# Shaping a nanobody against a KTSC domain-containing protein

The starting design is a nanobody that rests all three CDR loops on a KTSC domain-containing protein from Granulicatella. Every structure and binding change here is computed rather than measured.

Target sequence: MYAMNRQLKSLKLFIEIIEKGHSIEFEFNGNLYRFSHINDEYVLINYTTKNELHFKTIEEVMEAESNGLNFQKIWKKLKILSIR

Starting nanobody: EVQLVESGGGLVQPGGSLRLSCAASGRTSDILIMAWYRQAPGKGRELVAGIFLNEDANYADSVKGRFTISRDNAKNTLYLQMNSLRPEDTAVYYCAAAESIDYDRNMEDEETWDYWGQGTLVTVSS

Predicted structure:
Amino acid sequence: MYAMNRQLKSLKLFIEIIEKGHSIEFEFNGNLYRFSHINDEYVLINYTTKNELHFKTIEEVMEAESNGLNFQKIWKKLKILSIR
Amino acid sequence: EVQLVESGGGLVQPGGSLRLSCAASGRTSDILIMAWYRQAPGKGRELVAGIFLNEDANYADSVKGRFTISRDNAKNTLYLQMNSLRPEDTAVYYCAAAESIDYDRNMEDEETWDYWGQGTLVTVSS
Repeated sequence: MYAMNRQLKSLKLFIEIIEKGHSIEFEFNGNLYRFSHINDEYVLINYTTKNELHFKTIEEVMEAESNGLNFQKIWKKLKILSIR
Repeated sequence: EVQLVESGGGLVQPGGSLRLSCAASGRTSDILIMAWYRQAPGKGRELVAGIFLNEDANYADSVKGRFTISRDNAKNTLYLQMNSLRPEDTAVYYCAAAESIDYDRNMEDEETWDYWGQGTLVTVSS
């Protein structure tokens, strides 16, 4: 009972958290990421490769692919580390 | 700042039911997770149930099947429906809320919670 689920139950919930201004830190394929929506931009930071991607719309985020990371295909596989 | 105010406590016979409410006010839109704790006389505070964004509910083993946590975002209110009450459920029940989650820390860690209510007393006695 005592630990939170590390996996979100829906893609809609993942998007809702970001749209409310929270950021999500997660691991995927050995890389550490932060995803957020700040100043009318969606920002995906890969701390492992020191790469930063910016998107203007959630549709652009959902269509993007980077290092095998495509949120529509793999959101269930993200290991959530924190939500801030 | 968020304020939490519990209500609904009282005296009830074993086998009875109560519904606790926790009204949240202030900047409530940022709350990600809410929980109920309880503290029996002479004991430490323990987690009873938690709920993440109206989706995942988790329960202490001692209350599974008897208690139901739910959240009404339109009213900014957290509920605890307590059925089949037992004398060992006697405690002060506290509402708690957090704006962030660190998955290295579990819900039993009281430092997880940013806001606490003042508590409402539930007494289960013949």

Numbering runs sequentially along each chain, without an antibody scheme. In CDR1, Leu32 lies against the target's His22 and Ile83. In CDR2, Phe52 and Leu53 cover Leu13 and Ile17 on a target helix. In CDR3, Ile101 and Tyr103 pair backbones with a target strand, at Ile83 and Leu81 respectively.

## Round 1: Position 30

Is changing the binder's Asp30 to Lys enhancing, neutral or detrimental for affinity? Strongly enhancing, the prediction says, and this variant becomes the current lead.

In CDR1, Asp30 only grazes the target's His22. Lys30 settles against that histidine, hydrogen-bonds to it through its own backbone, and reaches the backbone of the target's Gly21 with its side chain. A long hydrogen-bond donor probably suits this loop better than a short acid. The binder's Tyr103 loses contact with the target's Ile83.

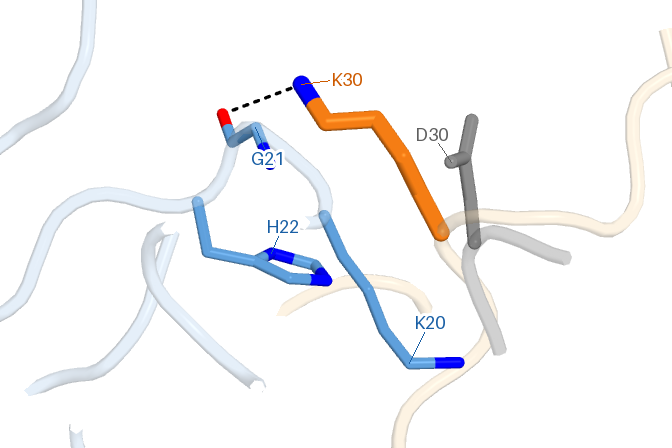
Asp30 to Lys, with the old side chain in gray, the new in orange, and the target's Lys20, Gly21 and His22 in blue. Only one of the repeated predictions is pictured each time, with dashes for its possible hydrogen bonds; a bond that most other predictions lack is treated as absent in the text.

## Round 2: Positions 100 and 106

Is the nanobody a worse binder after changing Ser100 to Leu and Asn106 to Tyr? Yes, it is predicted to bind far worse, and both changes are dropped.

In CDR3, Ser100 rests against the target's Arg84, while Asn106 skims its Met1. The variant cannot be placed reliably on the target. Both replacements are bulkier, so crowding is plausible, but neither can be singled out.

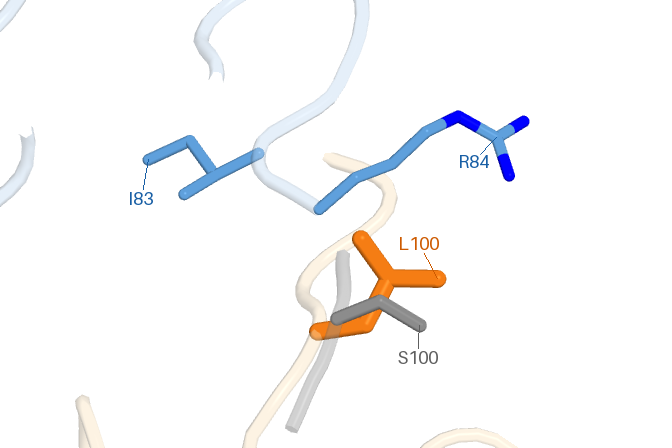
Ser100 to Leu beside the target's Ile83 and Arg84.

## Round 3: Positions 30, 101 and 102

Is binding diminished when the nanobody changes Lys30 to Asp, Ile101 to Val and Asp102 to Leu? Yes, predicted binding falls sharply, so the current lead stays.

No trustworthy pose emerges. The first change undoes round 1 and could explain a large loss by itself. In CDR3, leucine also cannot keep Asp102's salt bridge to the target's Arg84. Ile101 bonds to the target's Ile83 through its backbone, which valine could in principle do too.

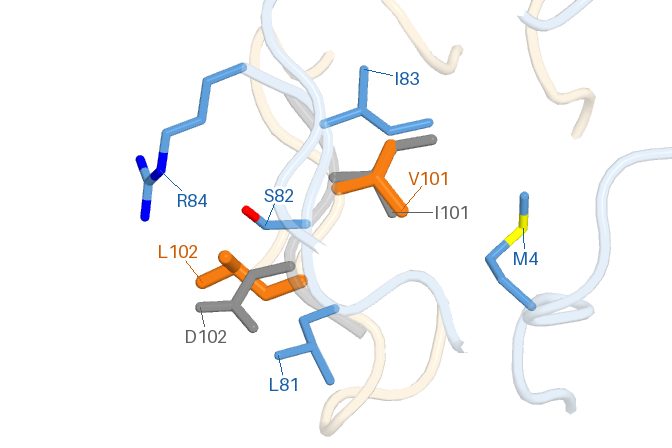
Ile101 to Val and Asp102 to Leu, with the target's Met4 and Leu81 through Arg84.

## Round 4: Position 103

Is changing the binder's Tyr103 to His worth it? Probably not; binding is predicted to fall, and tyrosine stays.

From CDR3, Tyr103 spans two target segments, touching Met4, Asn5 and Arg6 in one and Ile80 and Leu81 in the other. Of these, the smaller histidine holds only Leu81, and that lost reach is a likely cause. Among other shifts, the binder's Asp104 loses its salt bridge to the target's Arg6, and its Glu55 nears the target's like-charged Glu16.

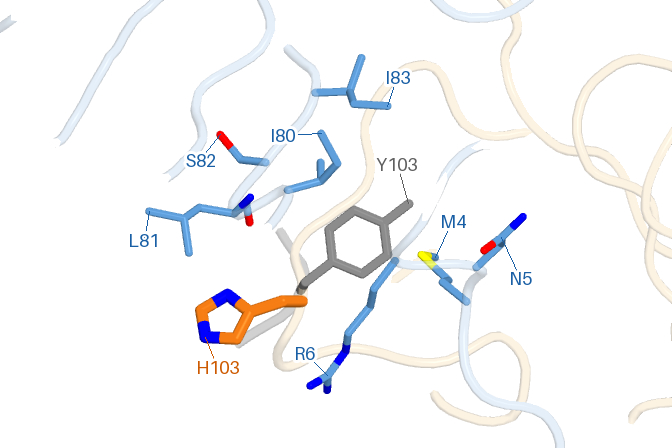
Tyr103 to His among the target's Met4 through Arg6 and Ile80 through Ile83.

## Round 5: Position 106

Does changing the binder's Asn106 to Gly enhance affinity, harm it or leave it alone? It enhances predicted affinity, and Gly106 joins the current lead.

Asn106 hardly meets the target's Met1, and glycine makes no lasting contact. Elsewhere, the binder's Tyr103 regains the target's Ile83 but loses a hydrogen bond to its Asn5, and the binder's Ile33 leaves the target's Met4. These contacts do not clearly explain the gain; glycine may let CDR3 bend more comfortably.

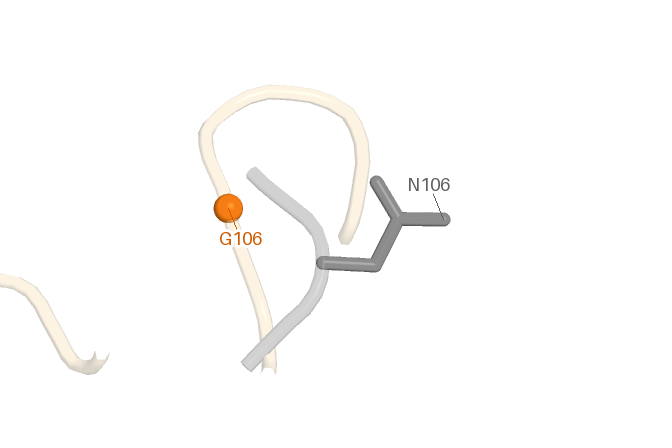
Asn106 to Gly, with the old binder laid onto the new pose and no target residue close enough to draw.

## Round 6: Positions 53 and 56

Does the nanobody bind worse than the current lead after changing Leu53 to Glu and Asp56 to Trp? Yes, it is expected to, so neither is kept.

In CDR2, Glu53 trades leucine's contacts with the target's Leu13 and Ile17 for a salt bridge to its Lys20. Trp56 still touches the target's Lys9 and adds its Asn5, while the binder's Tyr103 slips off the target's Ile83. Uncovering the hydrophobic helix face may cost more than the new contacts repay, though either change could be responsible.

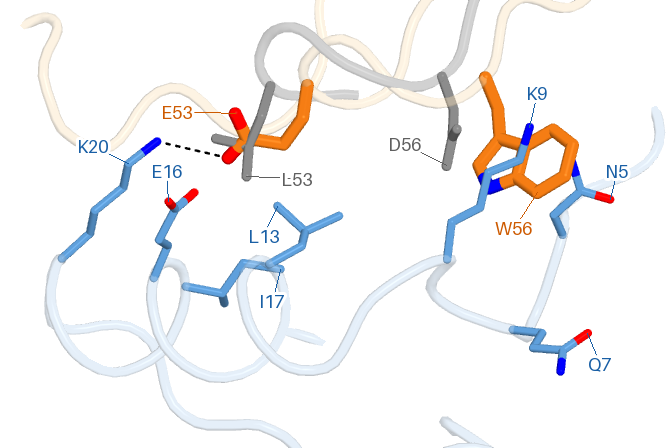
Leu53 to Glu and Asp56 to Trp, with target residues including Asn5, Lys9, Leu13, Ile17 and Lys20.

## Round 7: Position 30

Is binding diminished by changing the nanobody's Lys30 to Arg? No, computed binding is about the same, and the current lead keeps lysine.

Arginine reproduces the hydrogen bonds to the target's Gly21 and His22 and still leans on the histidine. Both side chains are long, positive donors, which probably makes them interchangeable here.

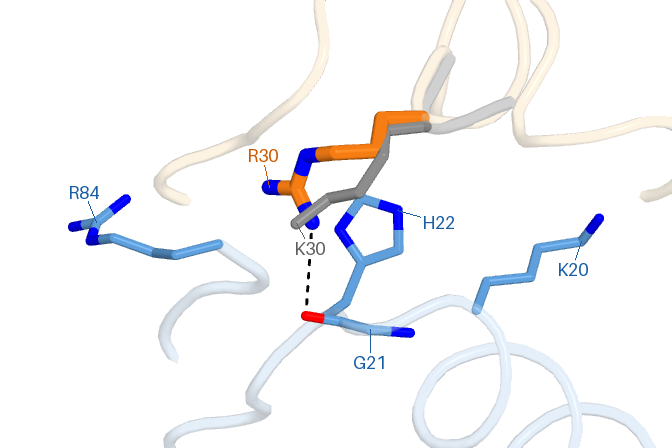
Lys30 to Arg near the target's Lys20, Gly21, His22 and Arg84.

## Round 8: Position 30

Would changing the binder's Lys30 to Asn pay off? Probably not; a loss of binding is predicted, and lysine remains.

Asn30 gives up the hydrogen bonds to the target's Gly21 and His22, merely brushing the latter as aspartate does. Since asparagine is neutral, avoiding a negative charge seems insufficient. Length, positive charge or both appear to matter.

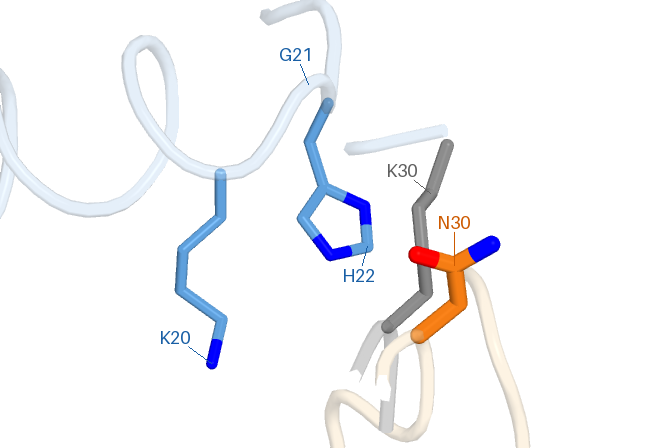
Lys30 to Asn beside the target's Lys20, Gly21 and His22.

## Round 9: Position 29

How would you class changing the binder's Ser29 to Glu: enhancing, neutral or detrimental? Neutral for predicted affinity, so it is not carried forward.

Either CDR1 residue makes only glancing contact with the target's Lys20, and glutamate forms no salt bridge there. An opposite charge nearby does not guarantee a pairing. The bridge from the binder's Asp102 to the target's Arg84 also disappears, without evident net cost.

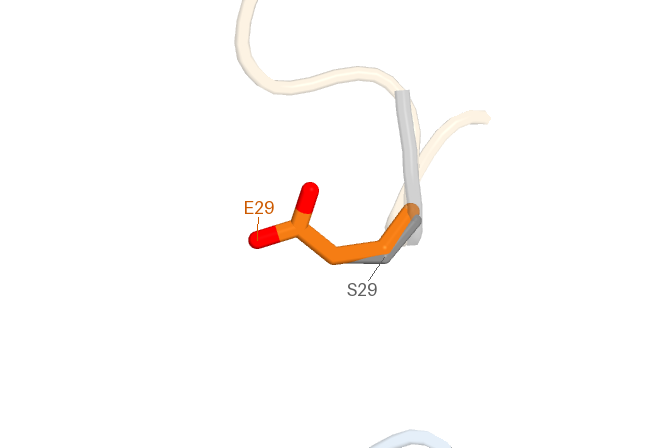
Ser29 to Glu, with no target residue close enough to draw.

## Round 10: Position 103

Is the nanobody a poorer binder after changing Tyr103 to Thr? Yes, modelled binding is weaker, and the current lead stands.

Threonine keeps the backbone pairing with the target's Leu81, touches its Arg6 and Ile80, and adds a hydrogen bond to Ile80's backbone. However, it misses the target's Met4, Asn5 and Ile83. As with histidine, a smaller side chain seems unable to fill the site.

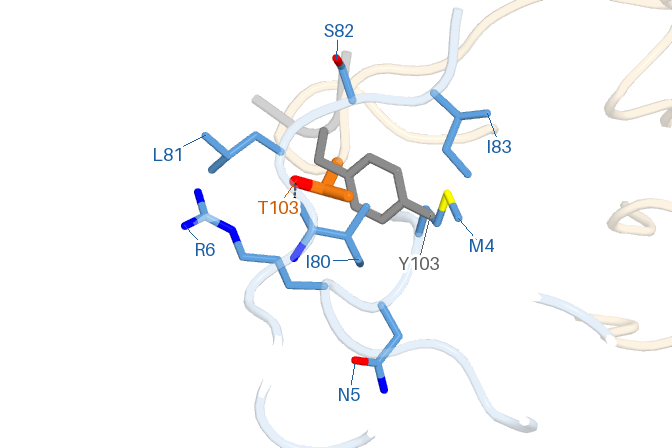
Tyr103 to Thr among the target's Met4 through Arg6 and Ile80 through Ile83.

## Round 11: Positions 101 and 108

Does binding diminish when the nanobody changes Ile101 to Met and Glu108 to Ala? No, it is predicted to hold about level, and the current lead is unchanged.

In CDR3, methionine preserves both the contact with the target's Met4 and the backbone bond to its Ile83. Alanine gives up most of glutamate's contact with the target's Tyr2, apparently without much consequence in this pairing.

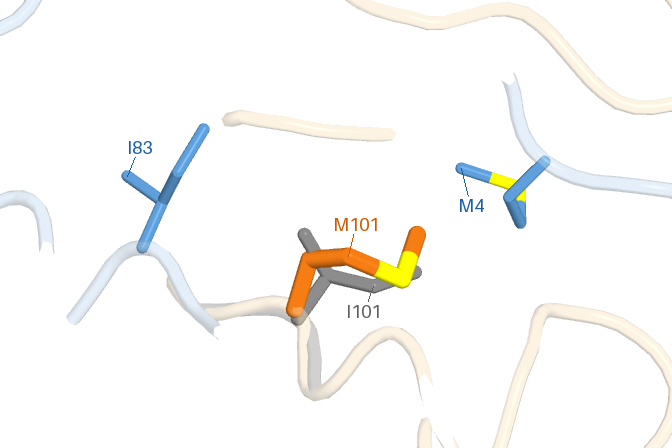
Ile101 to Met with the target's Met4 and Ile83.

## Round 12: Position 32

Is it worth changing the binder's Leu32 to Arg? Probably not; a steep fall in binding is predicted, so leucine stays.

This CDR1 leucine nestles against the target's His22 and Ile83. The variant yields no dependable pose, so its contacts are unknown. A long, charged side chain probably fits poorly where a compact hydrophobic one sits.

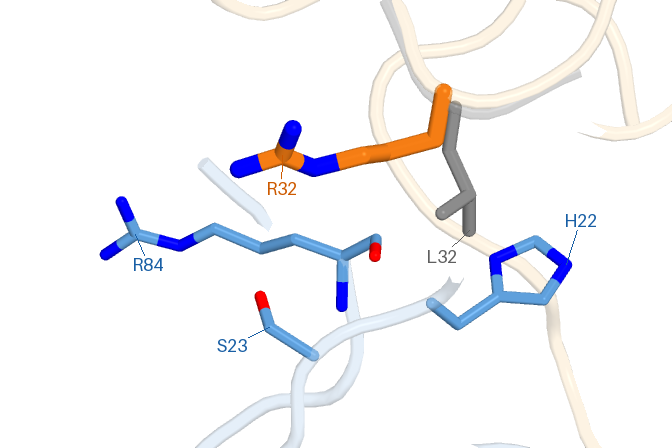
Leu32 to Arg, with the old binder laid onto the new pose, near the target's His22, Ser23 and Arg84.

## Round 13: Positions 30, 52 and 108

Are the binder changes Lys30 to Arg, Phe52 to Leu and Glu108 to Asp together enhancing, neutral or detrimental? Enhancing, by prediction, and all three enter the current lead.

Arg30 keeps only the bond to the target's Gly21. In CDR2, Phe52 touches the target's Met4, Leu8, Leu13, Ile17 and Ile83, whereas leucine retains just Leu13. Asp108 scarcely reaches the target's Tyr2. These thinner contacts do not explain the gain. Arginine alone is neutral in round 7, which points toward the other changes or the combination.

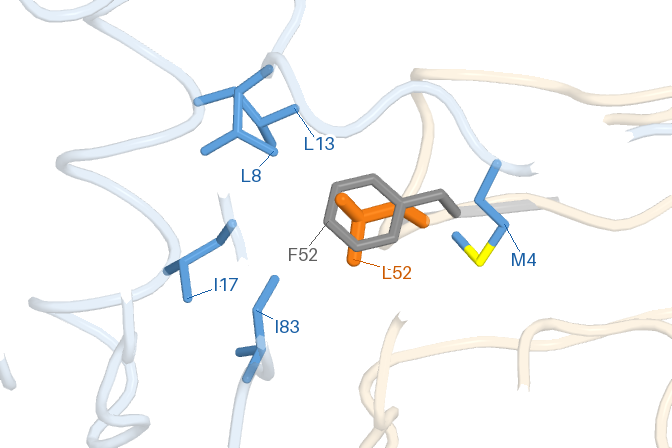
Phe52 to Leu with the target's Met4, Leu8, Leu13, Ile17 and Ile83.

## Round 14: Position 30

Is the nanobody a worse binder after changing Arg30 to Lys? No, it is expected to bind about the same, and arginine is retained.

Lysine keeps the bond to the target's Gly21 and restores the one to its His22. That extra bond brings no clear benefit, suggesting that reaching Gly21 matters more.

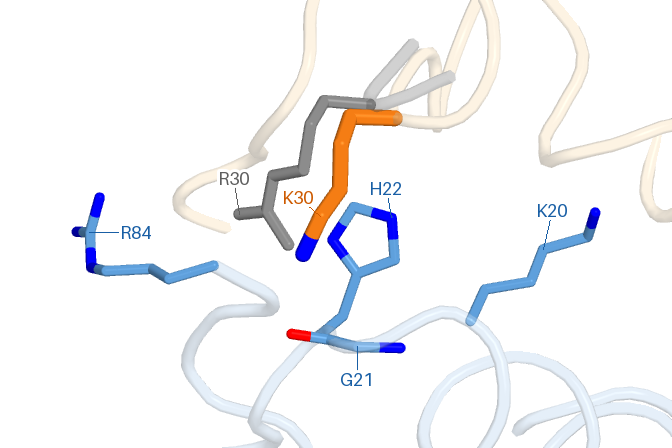
Arg30 to Lys near the target's Lys20, Gly21, His22 and Arg84.

## Round 15: Positions 54 and 108

Is binding diminished when the nanobody changes Asn54 to Glu and Asp108 to Val? No, predicted binding is enhanced, and both pass into the current lead.

In CDR2, neither residue at 54 holds a steady target contact. In CDR3, Val108 sits against the target's Tyr2, which also gains contacts from the binder's framework residues Leu47 and Ala60. The binder's Leu53 recovers the target's Ile17. A nonpolar neighbour plausibly suits the tyrosine ring better than aspartate, though a contribution from Glu54 cannot be excluded.

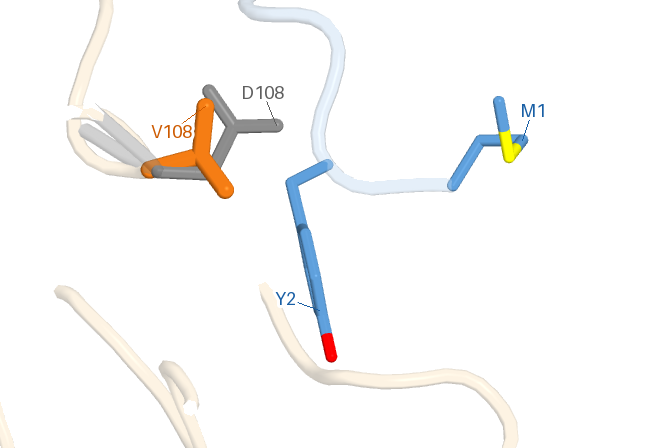
Asp108 to Val beside the target's Met1 and Tyr2.

## Round 16: Position 30

In this new setting, is changing the binder's Arg30 to Lys worthwhile? Not for binding; no real change is expected, and arginine stays.

Lysine again bonds to the target's Gly21, this time without the bond to its His22. Hydrogen bonds from the binder's Leu47 and Asp61 to the target's Tyr2 and Met1 also vanish, so they seem to contribute little.

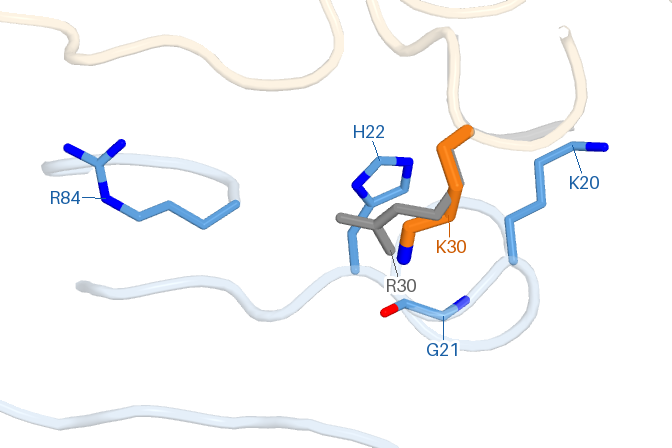
Arg30 to Lys with the target's Lys20, Gly21, His22 and Arg84.

## Round 17: Position 101

Is changing the binder's Ile101 to Leu helpful, neutral or harmful? Neutral for computed affinity, so isoleucine remains.

Leucine keeps the contact with the target's Met4 and the backbone bond to its Ile83, though it no longer presses against the latter. The same framework bonds lapse as in round 16. Backbone pairing probably matters more here than exact side-chain shape.

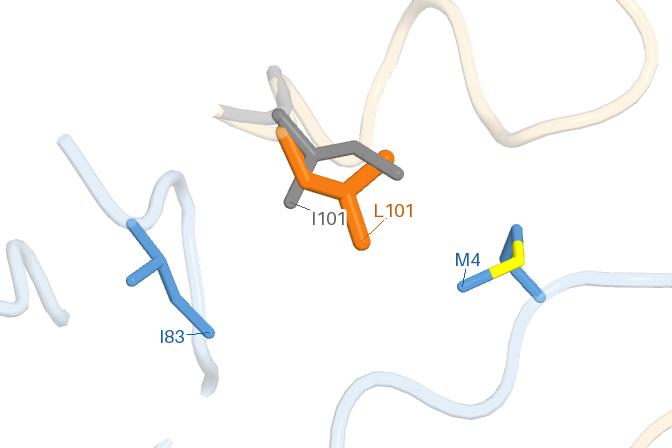
Ile101 to Leu with the target's Met4 and Ile83.

## What this target wants from a binder

The best design comes from round 15, has a confidently modelled interface, and is predicted to bind far better than the start. Its net changes are Asp30 to Arg, Phe52 to Leu, Asn54 to Glu, Asn106 to Gly and Glu108 to Val.

Its sequence: EVQLVESGGGLVQPGGSLRLSCAASGRTSRILIMAWYRQAPGKGRELVAGILLEEDANYADSVKGRFTISRDNAKNTLYLQMNSLRPEDTAVYYCAAAESIDYDRGMVDEETWDYWGQGTLVTVSS

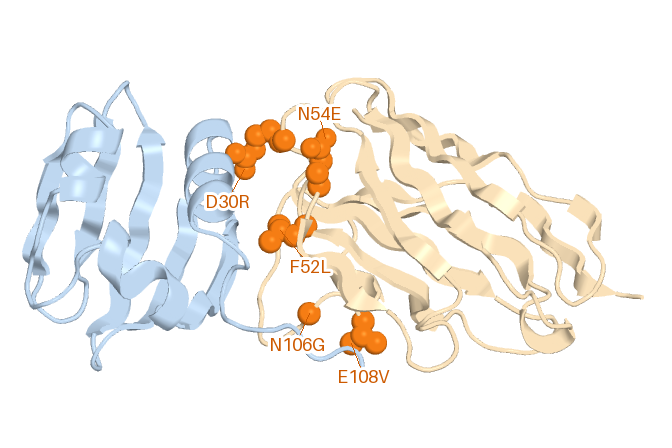
The whole final complex, with the target pale blue, the binder pale orange, and side chains that differ from the start as orange spheres.

In CDR1, the predictions favor lysine or arginine at 30, reaching the target's Gly21 backbone, and leucine at 32 against its His22 and Ile83. In CDR2, they favor hydrophobic residues at 52 and 53 over the target helix around Leu13.

In CDR3, they favor backbone pairing from 101 and 103 to the target's Ile83 and Leu81. Position 101 tolerates isoleucine, leucine or methionine, while 103 does best with tyrosine's broad reach. Glycine is preferred at 106. Valine at 108 appears to suit the target's Tyr2, although it, Leu52 and Glu54 are supported only in combinations.

The predictions argue against short polar residues at 30, arginine at 32 and smaller side chains at 103. They also disfavor pairing bulky replacements at 100 and 106, or an acid at 53 with tryptophan at 56, even though that acid gains a salt bridge.